Side-chain edits in a minibinder designed against a phage tail assembly chaperone

The target was a phage tail assembly chaperone, possibly a single domain of it: MATKFTLQPKPTFKANVTIPRAGDEDGVLTFTFNHKPLKELADLEKLEGKTATDFLLEIIAGWALPDKFNADNLAELIENYPAAMKAITETYYRELLGQREKN

The starting design was a 90-residue minibinder: MSEQERRRARAKEAFERNEVQFVKLKQLYQAATDPGTKREIAAAIERVVRSYARNLREVREGNLVGPEKVGRYRAQYEEARDFLEEIRRE

Modelled complex:
């Protein structure tokens, strides 16, 4: 059943993130993202002392890997697949701004 | 932690922060229709490109990381710089 349009969005949404991998084909990892208002996202990005990984921890509620989603494993993903940072962030904003399949 | 290790950690964080900012600003630029808004976003992108250049210089001059990582950082800088040049031509 299609979700009725409401002023308050669902708290999360799922999206597939395509992550380029060195020496291998692109990997696809499904993330569950927290739907955050743009003002809240802008405030998170301004906070002194917060890392880029801290930002990702705020916008991600989970992932489809068998490994637990937590700060250590997210940091490991980024360390092992450096392209993941950009891929995750791009997918999040593309979905949030509604730029999918609309040129 | 040594001074070299501290400099390396700050550089890593700076590049990660710049990457998140650039991705956000690029998406906002592509979604914007108002010319004034586009100019404001382009100015913000320019500041990110300058930050990339500064941090790339710090990493290179300080020998903070190996050539593979310098290459990755340079690619991030070049991507942002190239996009800025593209939108300046419109």
């Amino acid at each position: 059943m299609a979700t009725k349009f409401t002023l308050q969005p669902k708290p999360t949404f799922k999206a597939n993130v395509t992550i380029p991998r060195a020496g291998d084909e692109d990997g696809v990892l499904t993330f569950t993202f927290n739907h955050k208002p743009l003002k809240e996202l802008a405030d998170l990005e301004k906070l002194e002392g917060k890392t880029a990984t801290d930002f990702l921890l705020e916008i991600i509620a989970g992932w489809a890997l068998p490994d637990k989603f937590n700060a250590d494993n997210l940091a490991e993903l980024i360390e092992n697949y450096p392209a993941a940072m950009k891929a995750i962030t791009e997918t999040y904003y593309r979905e949030l701004l509604g730029q999918r399949e609309k040129n | 932690m040594s001074e070299q290790e501290r400099r390396r950690a700050r550089a890593k964080e700076a590049f990660e922060r710049n990457e998140v900012q650039f991705v956000k600003l690029k998406q906002l630029y592509q979604a914007a229709t108002d010319p004034g808004t586009k100019r404001e976003i382009a100015a913000a992108i320019e500041r990110v490109v300058r930050s990339y250049a500064r941090n790339l210089r710090e990493v290179r001059e300080g020998n903070l990381v190996g050539p593979e990582k310098v290459g990755r950082y340079r690619a991030q800088y070049e991507e942002a710089r190239d996009f800025l040049e593209e939108i300046r031509r419109e």

All structures and outcomes described here were computed, and none was measured.

The first mutant, E13->M + E19->N in binder helix 1, came out behind the starting design in the prediction. E13 had rested against target T51 and hydrogen-bonded to the backbone of A52, while E19 lay against target K86. The mutant could not be placed reliably on the target, so its contacts could not be read, and neither edit could be singled out.

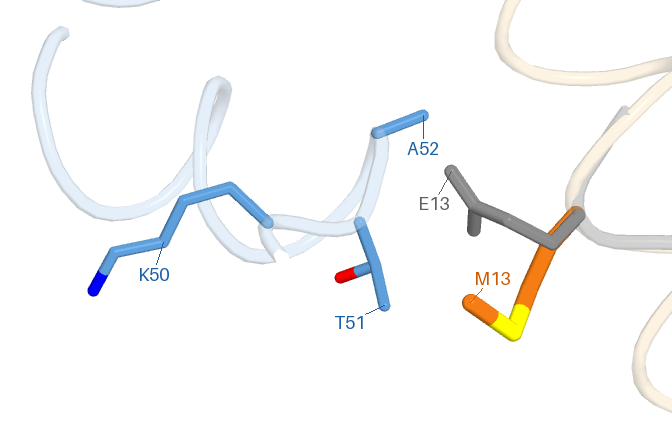
E13->M near target K50, T51 and A52, with the mutant laid onto the earlier pose, the old side chain gray, the new one orange and target residues blue. Here and below, any dashes link polar atoms that lie close in one sampled model; the text counts only contacts that most of the models share.

Q27->V, in helix 1, was predicted to boost binding greatly. The glutamine had lain against target Y93, with hydrogen bonds to the E90 backbone and, through its own backbone, to Q99. Valine gave these up and packed against Y93 and R94, suggesting that a compact nonpolar group suited this stretch of target helix. Binder K12 also gained a salt bridge to target E79, binder V23 reached target K86, and binder Q30 hydrogen-bonded to target R94. This mutant became the parent, the design on which further edits were made.

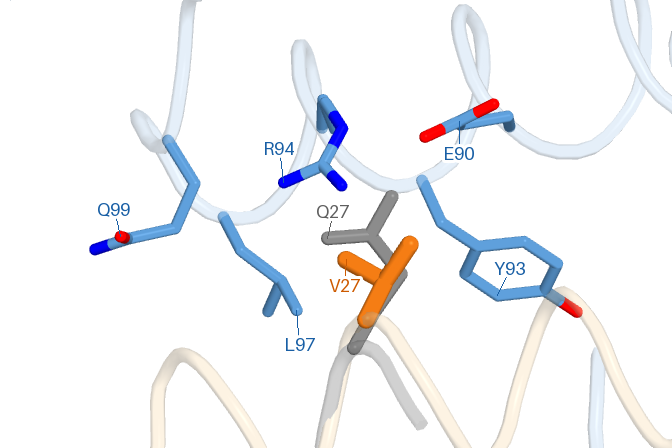
Q27->V beside target E90, Y93, R94, L97 and Q99.

R17->Q + R72->F gave a better predicted binder. In helix 1, Q17 kept the arginine's hydrogen bond to the target K50 backbone and added contact with A52. In helix 3, F72 settled against target P82, which the arginine had only grazed; aromatic rings often pack well on proline. Binder K26 also formed a salt bridge with target E90, though near the like-charged R94. Either edit could have supplied the gain, and both were carried forward.

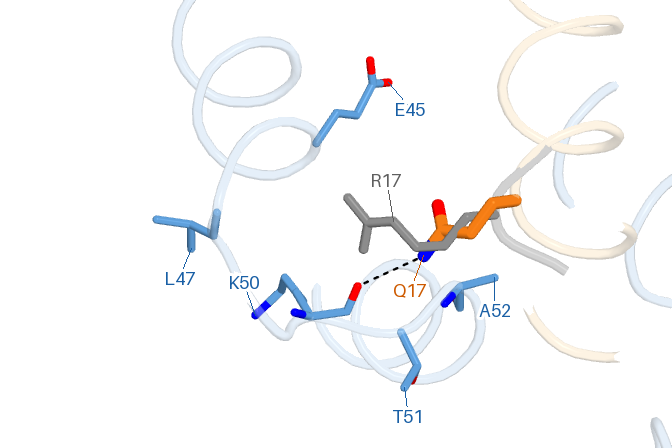
R17->Q with target E45, L47, K50, T51 and A52.

E16->D + E19->W, both in helix 1, fell far behind the parent in the prediction. D16 still met target M85. Where E19 had made only glancing contact, tryptophan spread over target M85, K86, T89 and E90 and hydrogen-bonded to T89. The binder shifted, however, and its V20 left target M85 and its Q17 left target A52. The large ring may have made its contacts at its neighbors' expense.

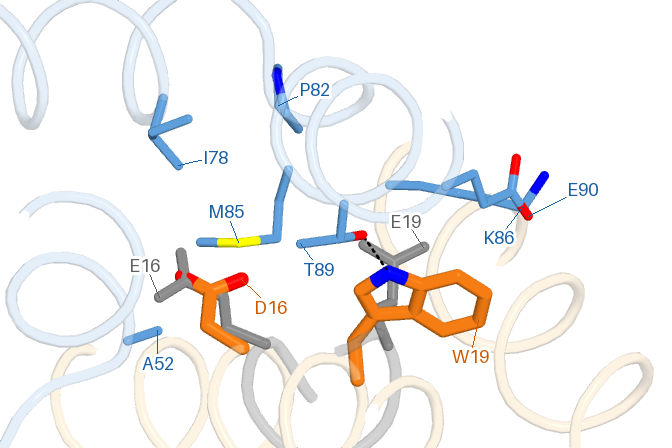
E16->D + E19->W among target A52, P82, M85, K86, T89 and E90.

Binder E79->R, in helix 3, was predicted to diminish binding. The glutamate had formed a salt bridge with target K86, which arginine scarcely reached. Replacing an attractive charge pair with like charges was the probable cost.

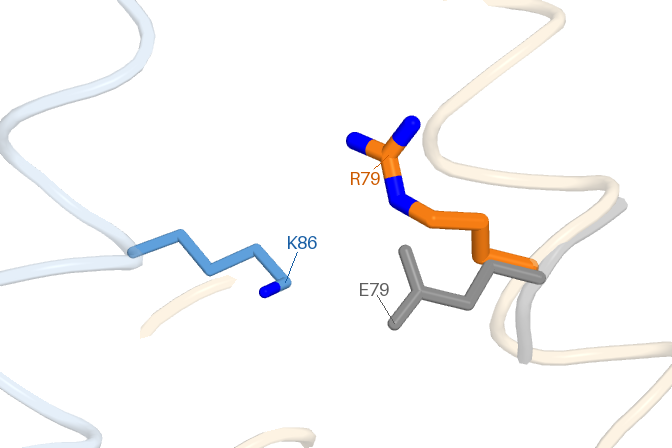
Binder E79->R opposite target K86.

Q17->N, in helix 1, made a poorer predicted binder. Shorter by a methylene, asparagine hydrogen-bonded to the target backbone at A52 instead of K50, and binder E13 lost its own bond to A52. Glutamine's reach apparently let the two binder residues take separate sites on the target backbone.

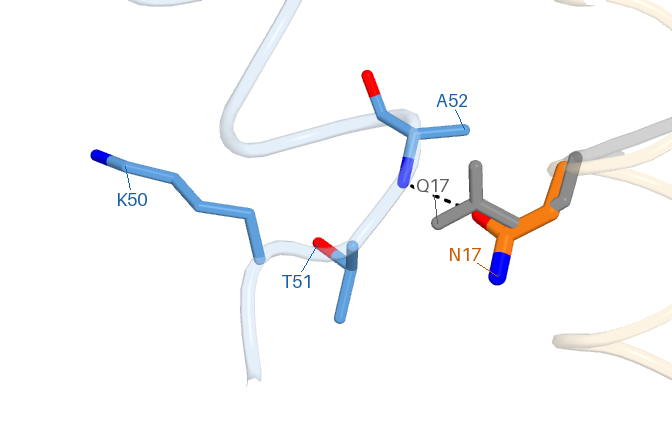
Q17->N beside target K50, T51 and A52.

With E13->R in helix 1, predicted binding dropped sharply. Arginine merely brushed the target loop from G49 to T51, losing the glutamate's packing on T51 and its bond to the A52 backbone. Binder Q17 also came away from target A52. A carboxylate can accept a hydrogen bond from a backbone NH and arginine's side chain cannot, which may explain the loss.

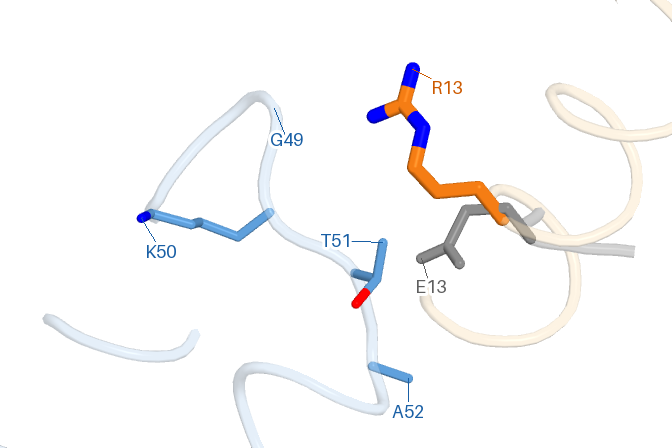
E13->R at target G49, K50, T51 and A52.

A31->M, farther along helix 1, came out behind in the prediction. Methionine kept alanine's contact with target Q99 and added L97, but binder V27 lost contact with Q99. The longer side chain may have crowded this end of the site, although the contacts gave no clear explanation.

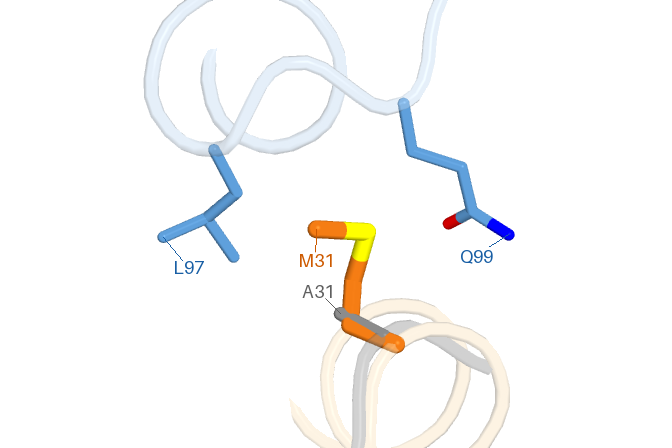
A31->M beside target L97 and Q99.

L28->V, in helix 1, left predicted binding essentially unchanged. Leucine had packed against target L97, whereas the shorter valine hardly reached it, so this contact appeared to contribute little. The parent kept L28.

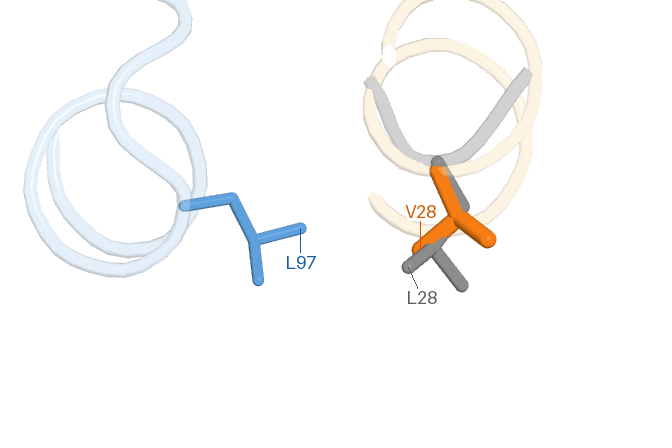
L28->V opposite target L97.

E16->A + V23->G, both in helix 1, produced a much poorer predicted binder. In the parent, E16 lay against target M85, and V23 against target K86, T89 and E90. No dependable binding position emerged for the mutant. Both edits removed packing surface, and glycine also tends to destabilize helices, but these possible causes were not separated.

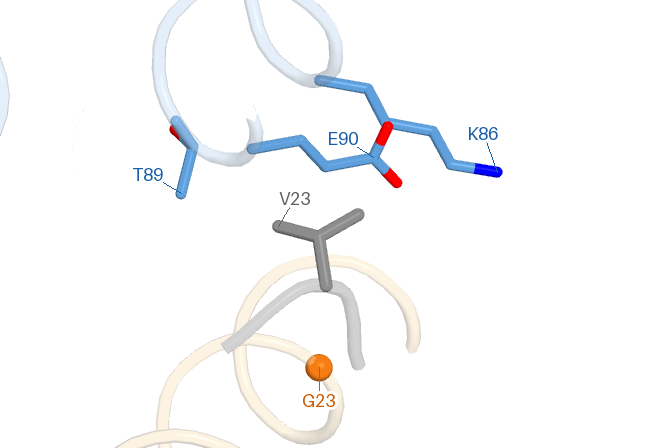
V23->G facing target K86, T89 and E90.

Q17->M + Q21->P, in helix 1, was predicted to diminish binding substantially. Methionine lay against target T51 and A52 but lacked glutamine's hydrogen bond to the K50 backbone. Proline lost a marginal contact with target E45 and may have distorted the helix. Binder E13 also lost its bond to target A52, and binder E16 and V20 both left target M85.

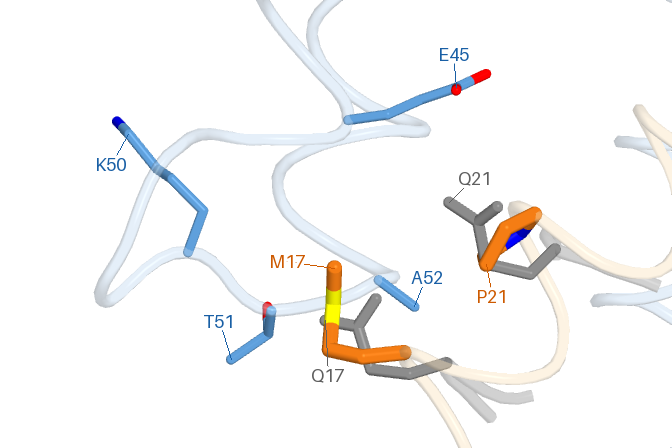
Q17->M + Q21->P near target E45, K50, T51 and A52.

The prediction put E13->Q + Q21->S, also in helix 1, well behind the parent. Q13 bonded to the target backbone at L47, abandoning T51 and A52, and S21 made no lasting contact. Binder E16 left target M85, and binder Q17 left target A52. Because Q21 had been peripheral, the lost charge at position 13 was the likelier cause, though it was not tested alone.

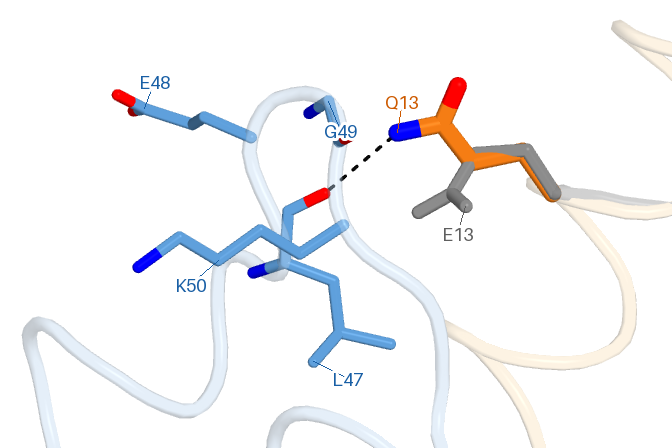
E13->Q near target L47, E48, G49 and K50, with the old binder laid onto the new pose.

Q21->H + V27->W, in helix 1, was a far poorer predicted binder. Histidine found no stable partner, and tryptophan met the same target residues as valine had: Y93, R94 and Q99. Elsewhere, binder Q17 and V23 lost target A52 and K86, respectively, and binder E79 approached the like-charged target E90. The added bulk may have disturbed the seating of the helix.

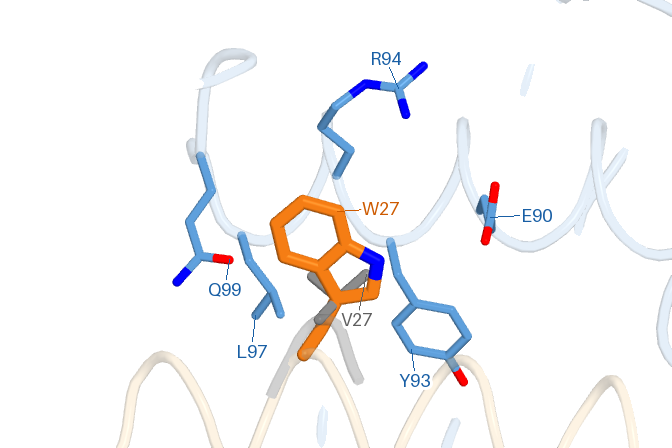
V27->W among target E90, Y93, R94, L97 and Q99.

E19->L + K26->M, in helix 1, came out ahead in the prediction. Leucine packed against target M85 and K86, which the glutamate had only skimmed. Methionine made little contact, giving up the lysine's salt bridge to target E90 but also removing a positive charge near R94. Binder K69, in helix 3, gained a salt bridge to target E79. Nonpolar packing and relief of repulsion could each have helped, and both edits passed into the new parent.

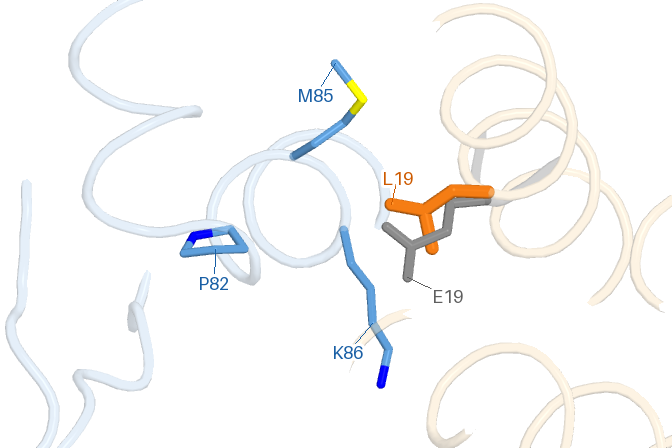
E19->L against target P82, M85 and K86.

L19->Y + F72->T was predicted to diminish binding markedly. In helix 1, tyrosine still met target M85 and K86, but in helix 3, threonine lost the phenylalanine's contacts with target P82 and A83. The binder shifted, with its E13 leaving target T51 and A52 and its E16 moving there from M85. Added bulk at position 19, the missing ring at 72, or both could have been responsible.

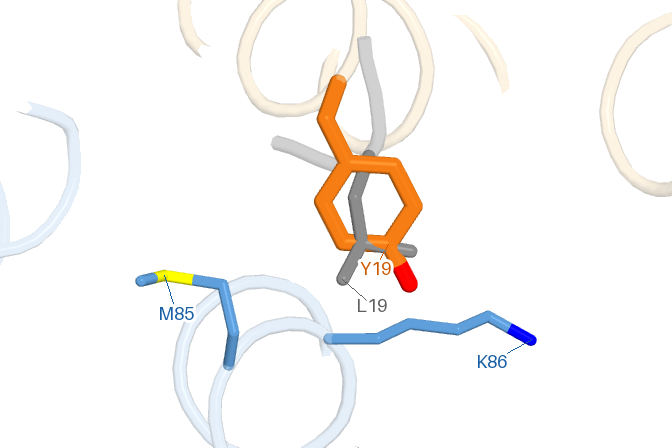
L19->Y against target M85 and K86.

Binder K24->Q + E79->Q came out far behind in the prediction. In helix 1, Q24 still lay against target E45 and Y93, but a hydrogen bond to Y93 replaced the salt bridge to E45. In helix 3, the salt bridge to target K86 likewise became a hydrogen bond. Neutral amides seemed poor substitutes for these charges, at least when both were removed together.

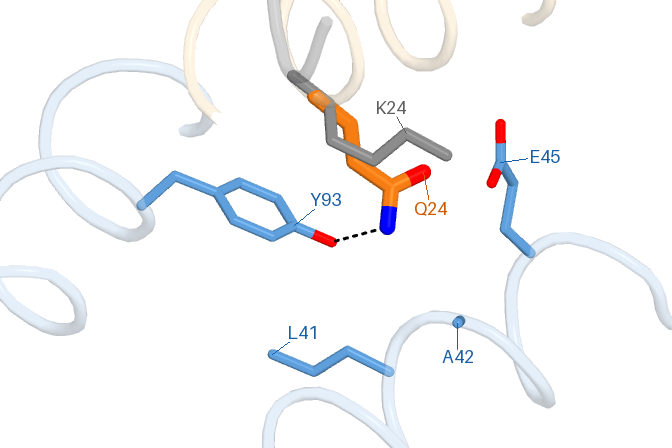
K24->Q with target L41, A42, E45 and Y93.

For E13->R + A31->E, in helix 1, the outcome was a much poorer predicted binder. E31 stayed against target Q99 and gained a salt bridge to R94. R13, however, moved to target G49, binder Q17 lost target K50 and A52, and binder V20 left target M85. The earlier result for E13->R alone suggested that it could account for the decline, leaving the value of E31 unresolved.

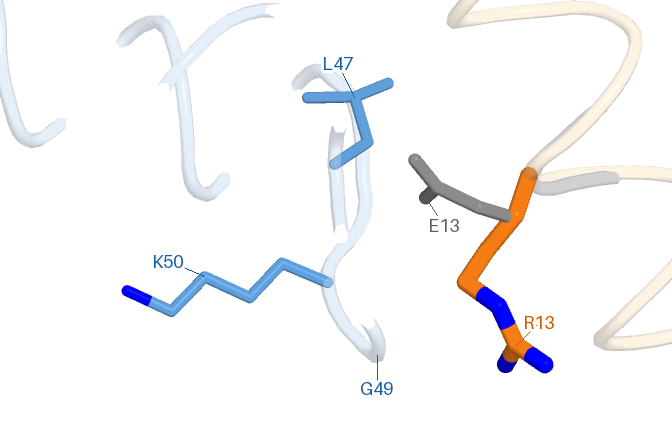
E13->R near target L47, G49 and K50, with the old binder laid onto the new pose.

V23->Y + Q30->Y, in helix 1, was predicted to diminish binding greatly. Y23 extended valine's contacts with target T89 and E90 to K86 and Y93, while Y30 traded a hydrogen bond to target R94 for packing on L97. The binder moved, and its Q17, V27 and A31 lost target A52, R94 and Q99, respectively. The rings were probably too large for the parent's arrangement.

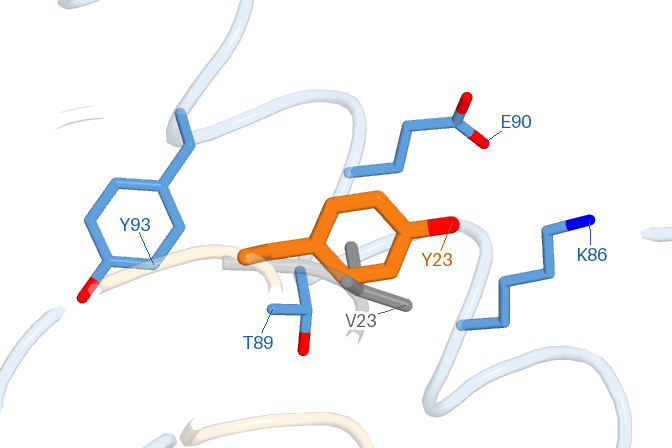
V23->Y against target K86, T89, E90 and Y93.

Q17->N + Q30->A, in helix 1, finished behind the parent in the prediction. Asparagine again bonded to the target A52 backbone instead of K50, and binder E13 again lost its bond there. Alanine gave up the hydrogen bond to target R94 and only grazed Q99. Since Q17->N had been unfavorable alone, the cost of Q30->A remained uncertain.

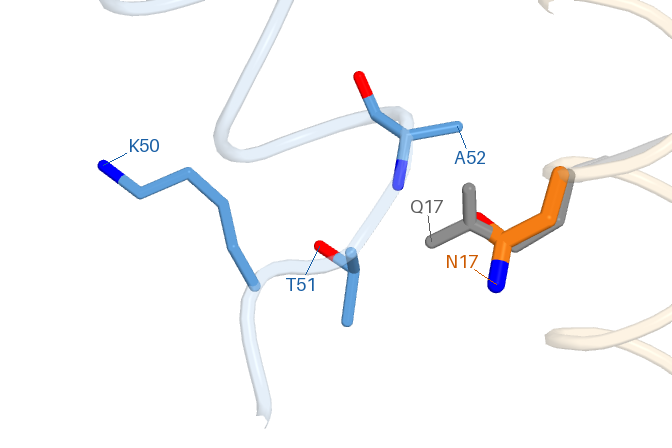
Q17->N near target K50, T51 and A52.

The best design overall carried R17->Q + E19->L + K26->M + Q27->V + R72->F. It was a far better predicted binder than the starting design, and its interface was modelled with confidence.

Its sequence was: MSEQERRRARAKEAFEQNLVQFVKLMVLYQAATDPGTKREIAAAIERVVRSYARNLREVREGNLVGPEKVGFYRAQYEEARDFLEEIRRE

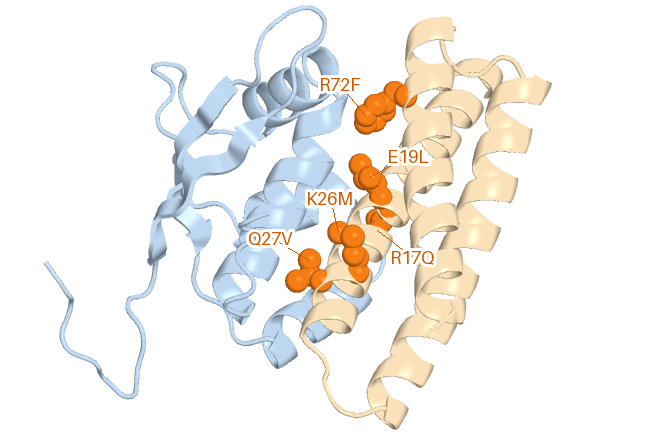
The final complex, with the target pale blue, the binder pale orange and the side chains that differ from the start shown as orange spheres.

The predictions favored a binder whose first helix laid modest nonpolar side chains along the target helix spanning M85 to R94. The clearest case was binder V27 against target Y93 and R94. Binder L19 covered target M85 and K86, and binder V23 met target T89 and E90, while the untested V20 rested on target F55 and M85. Binder E16 added contact with target M85. From helix 3, F72 placed a ring on target P82 and A83, although its benefit, like that of L19 and M26, was never isolated. Alanine was preferred to methionine at binder position 31, and position 28 accepted leucine or valine.

Around this core, the predictions favored specific polar partners: binder E13 and a full-length Q17 for the target backbone at A52 and K50, and an acid at binder position 79 for target K86. Binder K24 paired with target E45 and binder Q30 with target R94, with support only from combined edits. The changes to avoid were loss of the acid at binder position 13 or 79, shortening of Q17 and, judging from paired edits, glycine or proline within helix 1 and large aromatics at positions 19, 23 or 27. Extra contacts from a bigger side chain did not improve predicted binding when they came with the loss of existing ones.